User: A tyrosine on one of the target's helices lies against several side chains of a nanobody. The target is a DUF7793 domain-containing protein from a Flavobacteriales bacterium.

Target sequence: MDRSILTMAARMMLTDDGRIIEVRFHEGRDLDVPGLMEVQKRRGELTRARCGMLSIFPPGTLSELAVMDVDFFGETNANEQLIALAIVTADDLGEAMSSLYYGYHPQAFPTRIFRDGPEARGWLLEMIARDGV

Starting nanobody: QVKLEESGGGLVQAGRSLRLSCAASEHDSSIIAEGWFRQAPGKERESVAVILLDDGSTSYADSVKGRFTISRDNAKKTLYLQMNSLKPEDTAVYYCAANLEDPGPQLSWGQGTQVTVSS

The two are predicted to dock like this:
């Protein structure tokens, strides 16, 4: 079975032996509330196991401000599934907007922003190992 | 941690204007983004406007587009919100927030300033 899902905002897939949900956001597409909510709601279709999440944003990713007002993770019970969240940003814009968002909506699981995908994945695997999964 | 102090709130008649200020002081890291948020009685806090300090990009809530303008004086490290054509629906406590260039998401908040718009 194909372990990827194509959504309005991103391609989602299981990686690292089912331990990480990888979300690769589409280049050239602005983020909005419906797109981000779809990503979060479809998380359970890939796996029901506790896992890490790796969100990867391309350069120049923009979002509508309404995104700031929605706790997408809280509304989809992410604390019951996610061990940790790593966000990979390609530029200062993505880092600033991600930092604002996750500062405004702190989550019960560790959340960290990176510029380097391999570093982010390594950190996630460490968090998963500490959780005992 | 950065200290943020809002000022400029008050009671105004609908259709009038206010300008909020938020002074940032005493920080070891560069601020990378700032924003204005508001919370009306009995409602959730909502975003109003944000500015990214790297390139000056701004973004606004639909409810305030065309009426509110966020800006920053980098030399004074002061964030502004120019609020024109105020409506009773804009009544809220307004908070400024700043995000620093540190590992992990960390957001510093001001104490808030009350804006009350009478009909």
């Amino acid at each position: 079975m194909d372990r990827s899902i194509l959504t309005m905002a991103a391609r989602m897939m299981l990686t690292d032996d089912g331990r990480i949900i990888e979300v690769r956001f589409h280049e050239g597409r602005d983020l909005d509330v419906p797109g981000l909510m779809e990503v979060q709601k479809r998380r359970g279709e890939l796996t029901r196991a506790r896992c890490g999440m790796l969100s990867i944003f391309p350069p120049g990713t923009l979002s509508e401000l309404a995104v700031m007002d929605v706790d997408f993770f809280g509304e989809t019970n992410a604390n019951e599934q996610l061990i940790a969240l790593a966000i990979v940003t390609a530029d200062d814009l993505g880092e600033a907007m991600s930092s604002l968002y996750y500062g405004y909506h702190p989550q019960a699981f560790p959340t960290r922003i990176f510029r380097d995908g391999p570093e982010a994945r390594g950190w996630l695997l460490e968090m998963i190992a500490r959780d005992g999964v | 941690q950065v200290k943020l102090e809002e000022s400029g709130g008050g009671l105004v008649q609908a259709g009038r204007s206010l300008r909020l200020s938020c002074a940032a002081s005493e920080h070891d890291s560069s601020i990378i983004a700032e924003g204005w948020f508001r919370q009306a009685p009995g409602k959730e806090r909502e975003s109003v406007a944000v500015i990214l300090l790297d390139d000056g990009s701004t973004s606004y809530a639909d409810s305030v587009k065309g009426r509110f303008t966020i800006s920053r004086d980098n030399a004074k490290k002061t964030l502004y919100l120019q609020m024109n054509s105020l409506k009773p629906e804009d009544t809220a406590v307004y908070y400024c927030a700043a995000n620093l260039e540190d590992p992990g998401p960390q957001l510093s908040w001001g104490q808030g300033t009350q804006v009350t718009v009478s009909s």

How do they fit together?

Reply: Numbering each chain sequentially, that tyrosine is the target's Tyr104, met by the binder's Phe37, Arg45, Leu107 and Trp109. The rest of the site is mostly helical. All structures and outcomes here are computed, not measured.

User: The binder's Val50, in CDR2, rests on the target's Leu65 and Leu100. Would V50Q be predicted to bind less well than the reference, our best design so far?

Reply: Yes, less well, and with no reliable pose. A polar amide probably suits those leucines poorly.

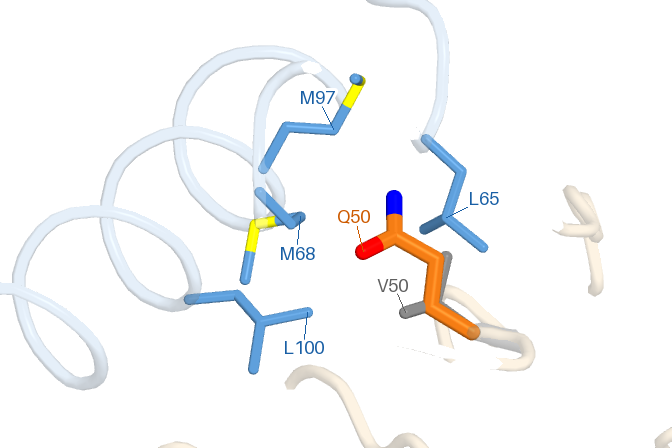
V50Q near the target's Leu65 and Leu100, with the old side chain gray, the new one orange and target residues blue. In every panel, a dashed line is a polar contact in that particular model; the description keeps to bonds found in a majority of the models.

User: Ile32 in CDR1 leans on the target's Ala96. Say whether I32L raises predicted binding.

Reply: It does, and it becomes the reference. Leucine touches the same alanine, while the binder's Arg45 and Ser47 each give up a contact, so the contacts don't explain the gain.

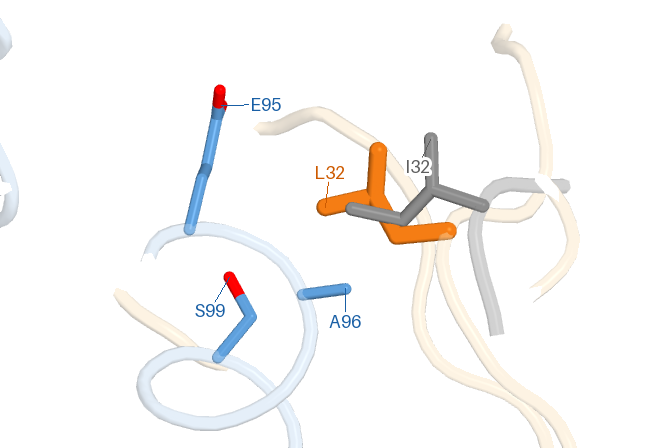
I32L beside the target's Ala96 and Ser99.

User: Leu107 in CDR3 lies against the target's Leu100, Gly103 and Tyr104. What is the expected affinity change for L107V?

Reply: A large decrease, with the placement uncertain. Valine may be too short to fill the space.

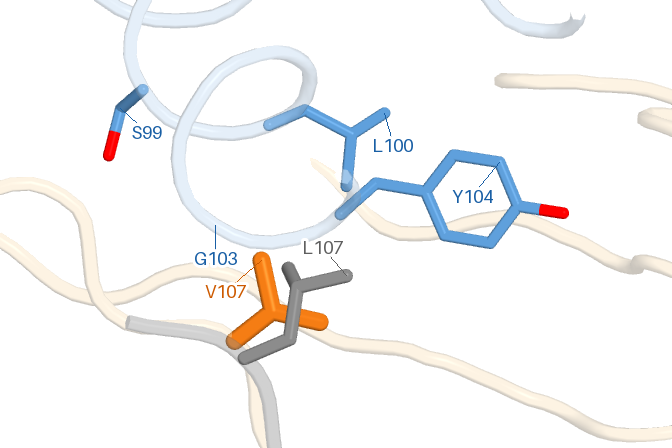
L107V near the target's Leu100, Gly103 and Tyr104.

User: True or false: L107H, replacing that same leucine, strengthens predicted binding.

Reply: False; it gets much weaker, again without a dependable pose. Histidine is probably too polar for this patch.

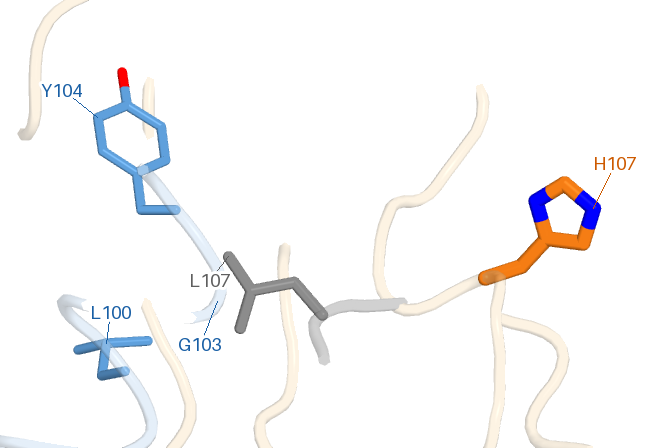
L107H laid onto the reference pose, by the target's Gly103 and Tyr104.

User: Pro105 in CDR3 touches the target's Ser99, Tyr102 and Thr111. Would P105F be predicted to bind less well?

Reply: No, better, and it carries forward. Phenylalanine keeps those partners and reaches the target's strand residues Arg112 and Ile113, probably covering surface that proline cannot. The binder's Asn99 also gains a hydrogen bond to the backbone of the target's Leu100, though Arg45 loses one to Tyr104.

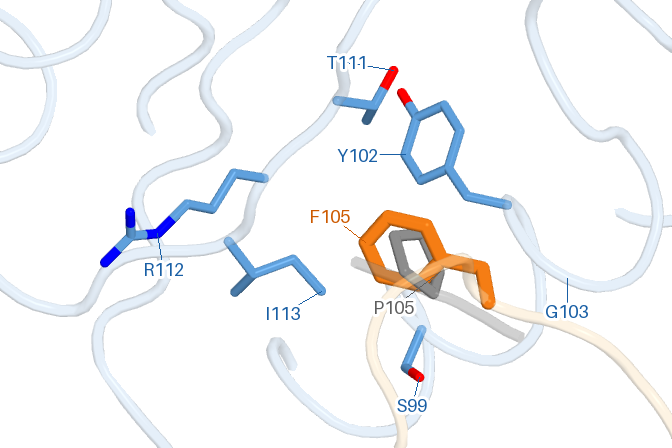
P105F among the target's Tyr102, Thr111, Arg112 and Ile113.

User: With Phe105 bridging helix and strand, say whether F105W raises predicted binding.

Reply: It doesn't; it lowers it. Tryptophan keeps the strand but loses the target's Ser99, and the binder's Asn99 rearranges its hydrogen bonds. The larger ring may fit awkwardly.

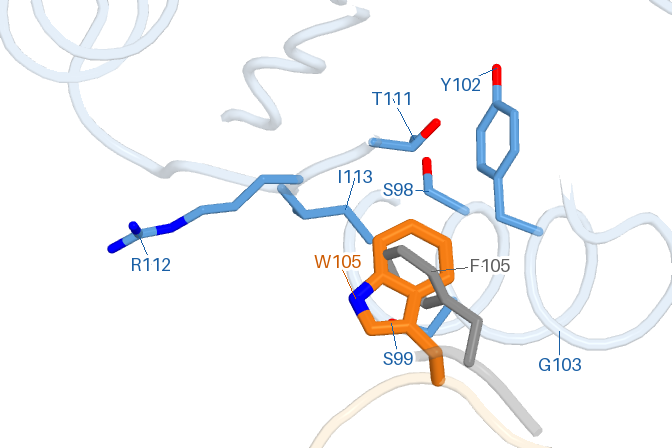
F105W near the target's Ser99, Tyr102 and Ile113.

User: The binder's Leu32 now grazes the target's Ala96 and Ser99, and its Asn99 hydrogen-bonds to Ser99 and Leu100. Phe105 reaches the strand, and Leu107 meets Gly103 and Tyr104. What is the expected affinity change for L32S+N99L+F105T+L107D?

Reply: A large decrease, with no trustworthy pose. Losing hydrophobic side chains and hydrogen bonds together plausibly hurts, but no single mutation can be blamed.

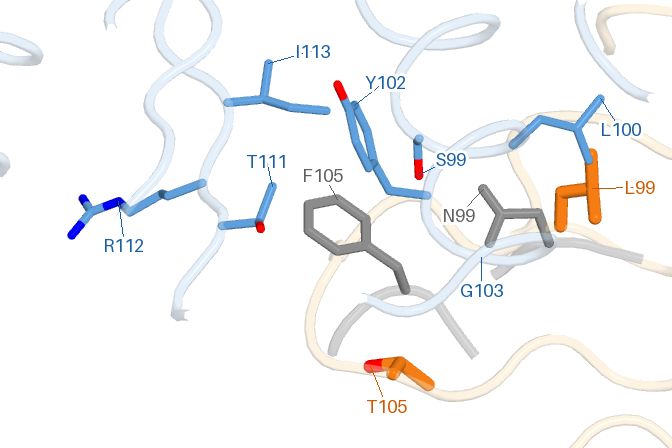
F105T and N99L laid onto the reference pose, near the target's Ser99, Leu100 and Tyr102.

User: True or false: L107F, at the leucine touching the target's Gly103 and Tyr104, strengthens predicted binding.

Reply: False; it gets weaker. The ring keeps both and adds the target's Leu100, so contacts alone don't explain it. A flat ring may fit less comfortably than an aliphatic chain.

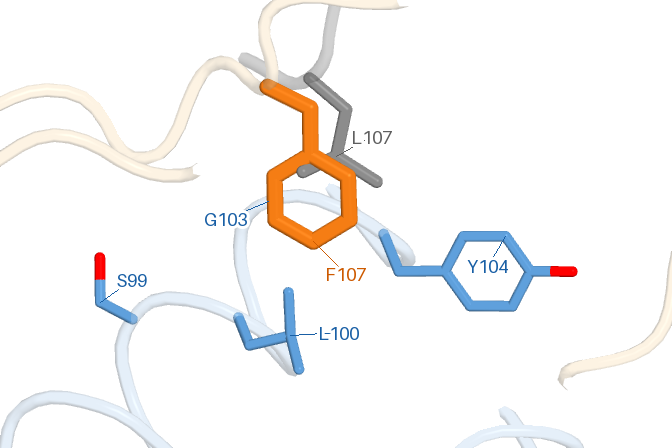
L107F against the target's Leu100, Gly103 and Tyr104.

User: Back to Phe105, between the target's Tyr102 and the strand. Would F105Y be predicted to bind less well?

Reply: Yes, less well. Tyrosine retains only the target's Ser99 and Ile113, perhaps because accommodating the hydroxyl shifts the ring.

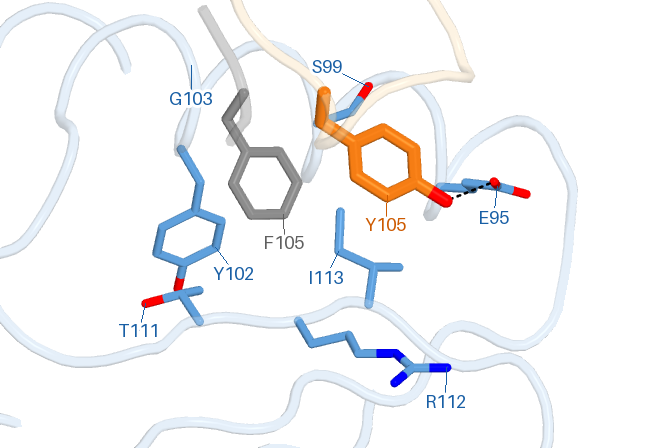
F105Y near the target's Ser99, Tyr102 and Ile113.

User: Say whether F105N, replacing that same ring, raises predicted binding.

Reply: It doesn't; it lowers it sharply. Asparagine touches the target's Tyr102 and hydrogen-bonds to the backbone at Gly103 and Thr111, which apparently cannot repay the lost packing.

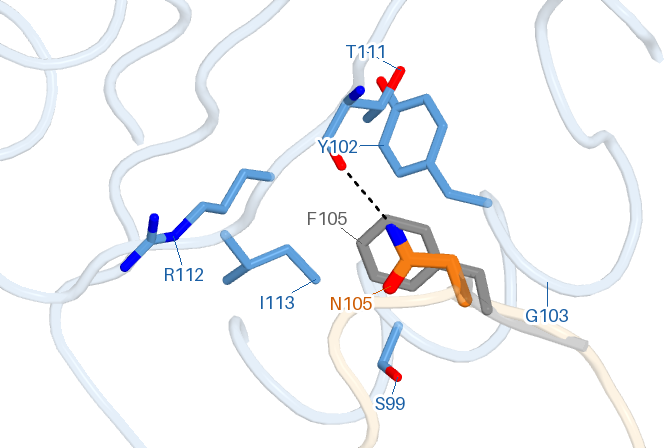
F105N by the target's Tyr102, Gly103 and Thr111.

User: Leu32 only brushes the target's Ala96 and Ser99. What is the expected affinity change for L32A?

Reply: A decrease. Alanine just skims Ala96, while the binder's Ser59 slips off the target's Leu65 and Asn99 loses its bond to Leu100. Leucine may help seat the neighboring loops.

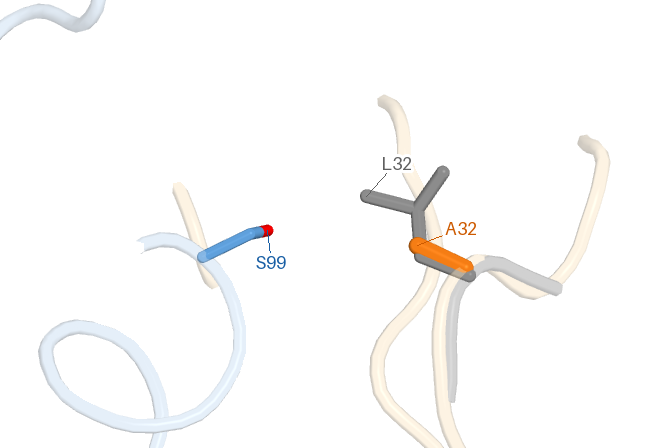
L32A near the target's Ser99.

User: Asn99 in CDR3 packs and hydrogen-bonds against the target's Ser99 and Leu100. True or false: N99W strengthens predicted binding.

Reply: False; it gets far weaker, and no convincing pose emerges. A bulky, rigid indole probably lacks room here.

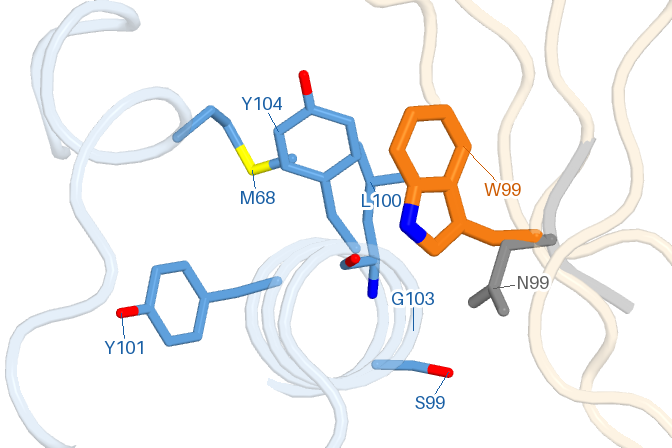
N99W laid onto the reference pose, near the target's Ser99, Leu100 and Tyr104.

User: Would L107I, at the leucine against the target's Gly103 and Tyr104, be predicted to bind less well?

Reply: No, about as well, so leucine stays. Isoleucine keeps both contacts, suggesting that an aliphatic side chain of this size is what matters.

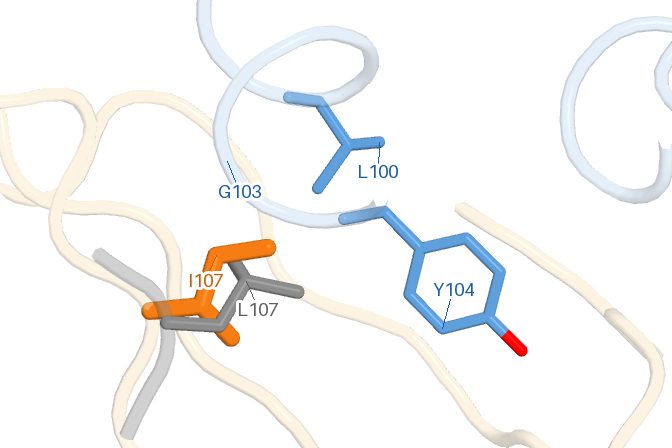
L107I against the target's Gly103 and Tyr104.

User: Gln106 in CDR3 has no lasting contact with the target. Say whether Q106I raises predicted binding.

Reply: It doesn't; binding is flat, and glutamine stays. Isoleucine finds no partner either, which probably explains why.

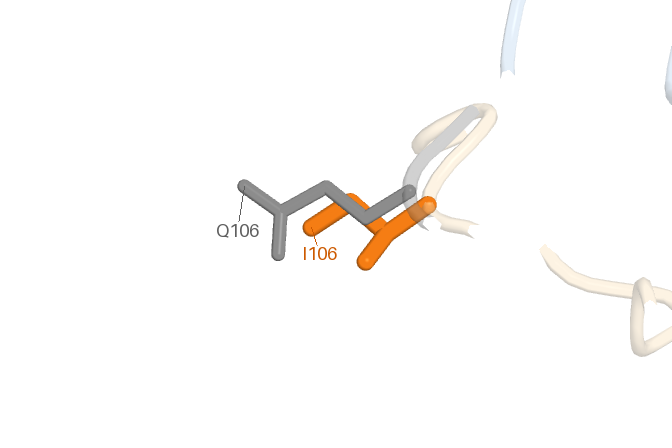
Q106I, with no target residue close enough to draw.

User: Ser57 in CDR2 grazes the target's Leu93. What is the expected affinity change for S57V?

Reply: A large increase, giving a new reference. Valine settles onto Leu93, and the binder's Leu53 meets the target's Asp92, Leu93 and Ala96. The binder's Asp54 also no longer sits close to Asp92. Better hydrophobic cover and less repulsion probably outweigh contacts lost by Ser59 and Asn99.

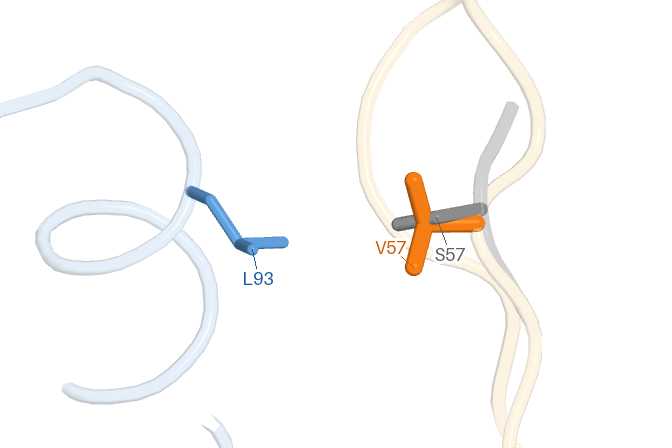
S57V beside the target's Leu93.

User: Ser59 in CDR2 lightly touches the target's Ser63 and Leu65. True or false: S59F strengthens predicted binding.

Reply: False; it is essentially unchanged, so serine stays. The ring covers the target's Leu65 and Met97, but the binder's Leu53 loses its contacts and Asp54 returns toward the target's Asp92. These effects may cancel.

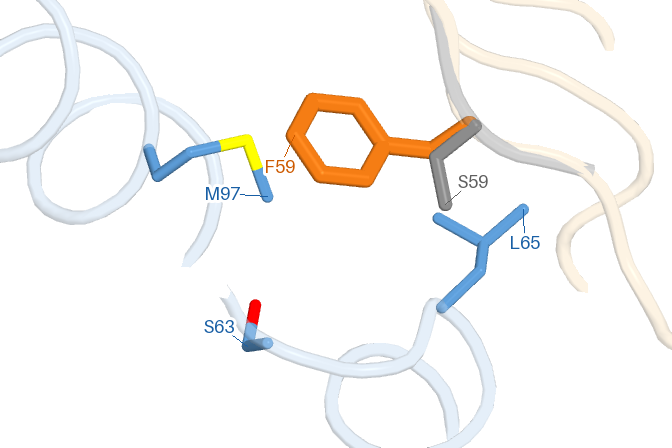
S59F near the target's Ser63, Leu65 and Met97.

User: Leu52 in CDR2 rests on the target's Leu93, Ala96 and Met97, and the binder's Asn99 on Ser99. The binder's Asp54 and Glu101 have no stable partners. Would L52F+D54S+N99K+E101R be predicted to bind less well?

Reply: No, better, so it becomes the reference. Phe52 extends the packing to the target's Leu100, Ser54 skims Asp92 and Leu93, Lys99 stays on Ser99, and Arg101 forms a salt bridge with Glu95. The binder's Leu53 loses its contacts. Wider packing and more complementary charge may both help, but the credit cannot be divided.

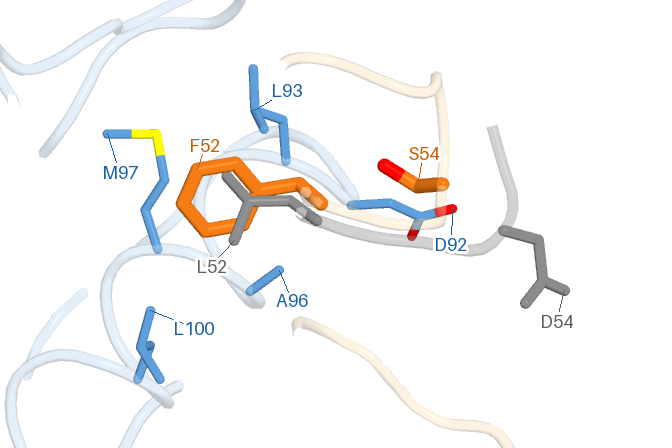
L52F and D54S near the target's Asp92, Leu93, Met97 and Leu100.

User: Which design comes out best overall?

Reply: That one, carrying I32L+L52F+D54S+S57V+N99K+E101R+P105F. It is predicted to bind far better than the start, with a confidently modelled interface.

Final sequence: QVKLEESGGGLVQAGRSLRLSCAASEHDSSILAEGWFRQAPGKERESVAVIFLSDGVTSYADSVKGRFTISRDNAKKTLYLQMNSLKPEDTAVYYCAAKLRDPGFQLSWGQGTQVTVSS

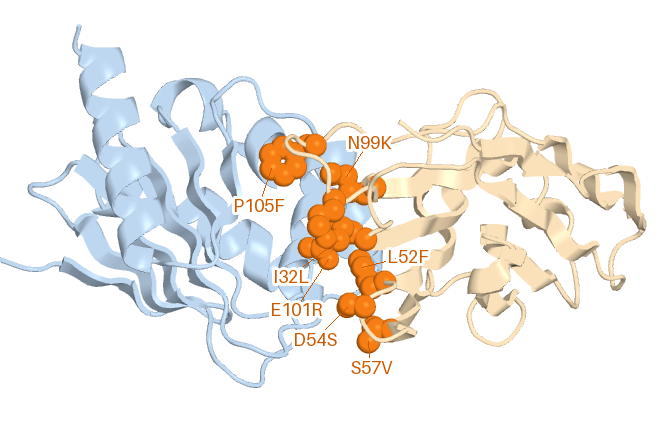
The final complex, target pale blue and binder pale orange, with side chains changed from the start as orange spheres.

User: So what does this target want from a binder?

Reply: The predictions favor well-fitted hydrophobic cover. The binder's framework residues Phe37, Arg45 and Trp109 meet the target's Tyr104, and Ser47 hydrogen-bonds to Asp69, though none of these is varied. Binder position 107 prefers leucine or isoleucine beside Tyr104, and 105 prefers phenylalanine between Tyr102 and the strand. Valine suits 57 against the target's Leu93 and 50 against Leu65 and Leu100, while leucine suits 32 near Ala96. Phe52 and added positive charge, including Arg101 opposite the target's Glu95, have support only as part of a group.

The predictions disfavor glutamine at 50, alanine at 32, tryptophan at 99, and smaller, polar or bulkier replacements at 105 and 107. Acidic side chains near the target's Asp92 are probably best avoided too.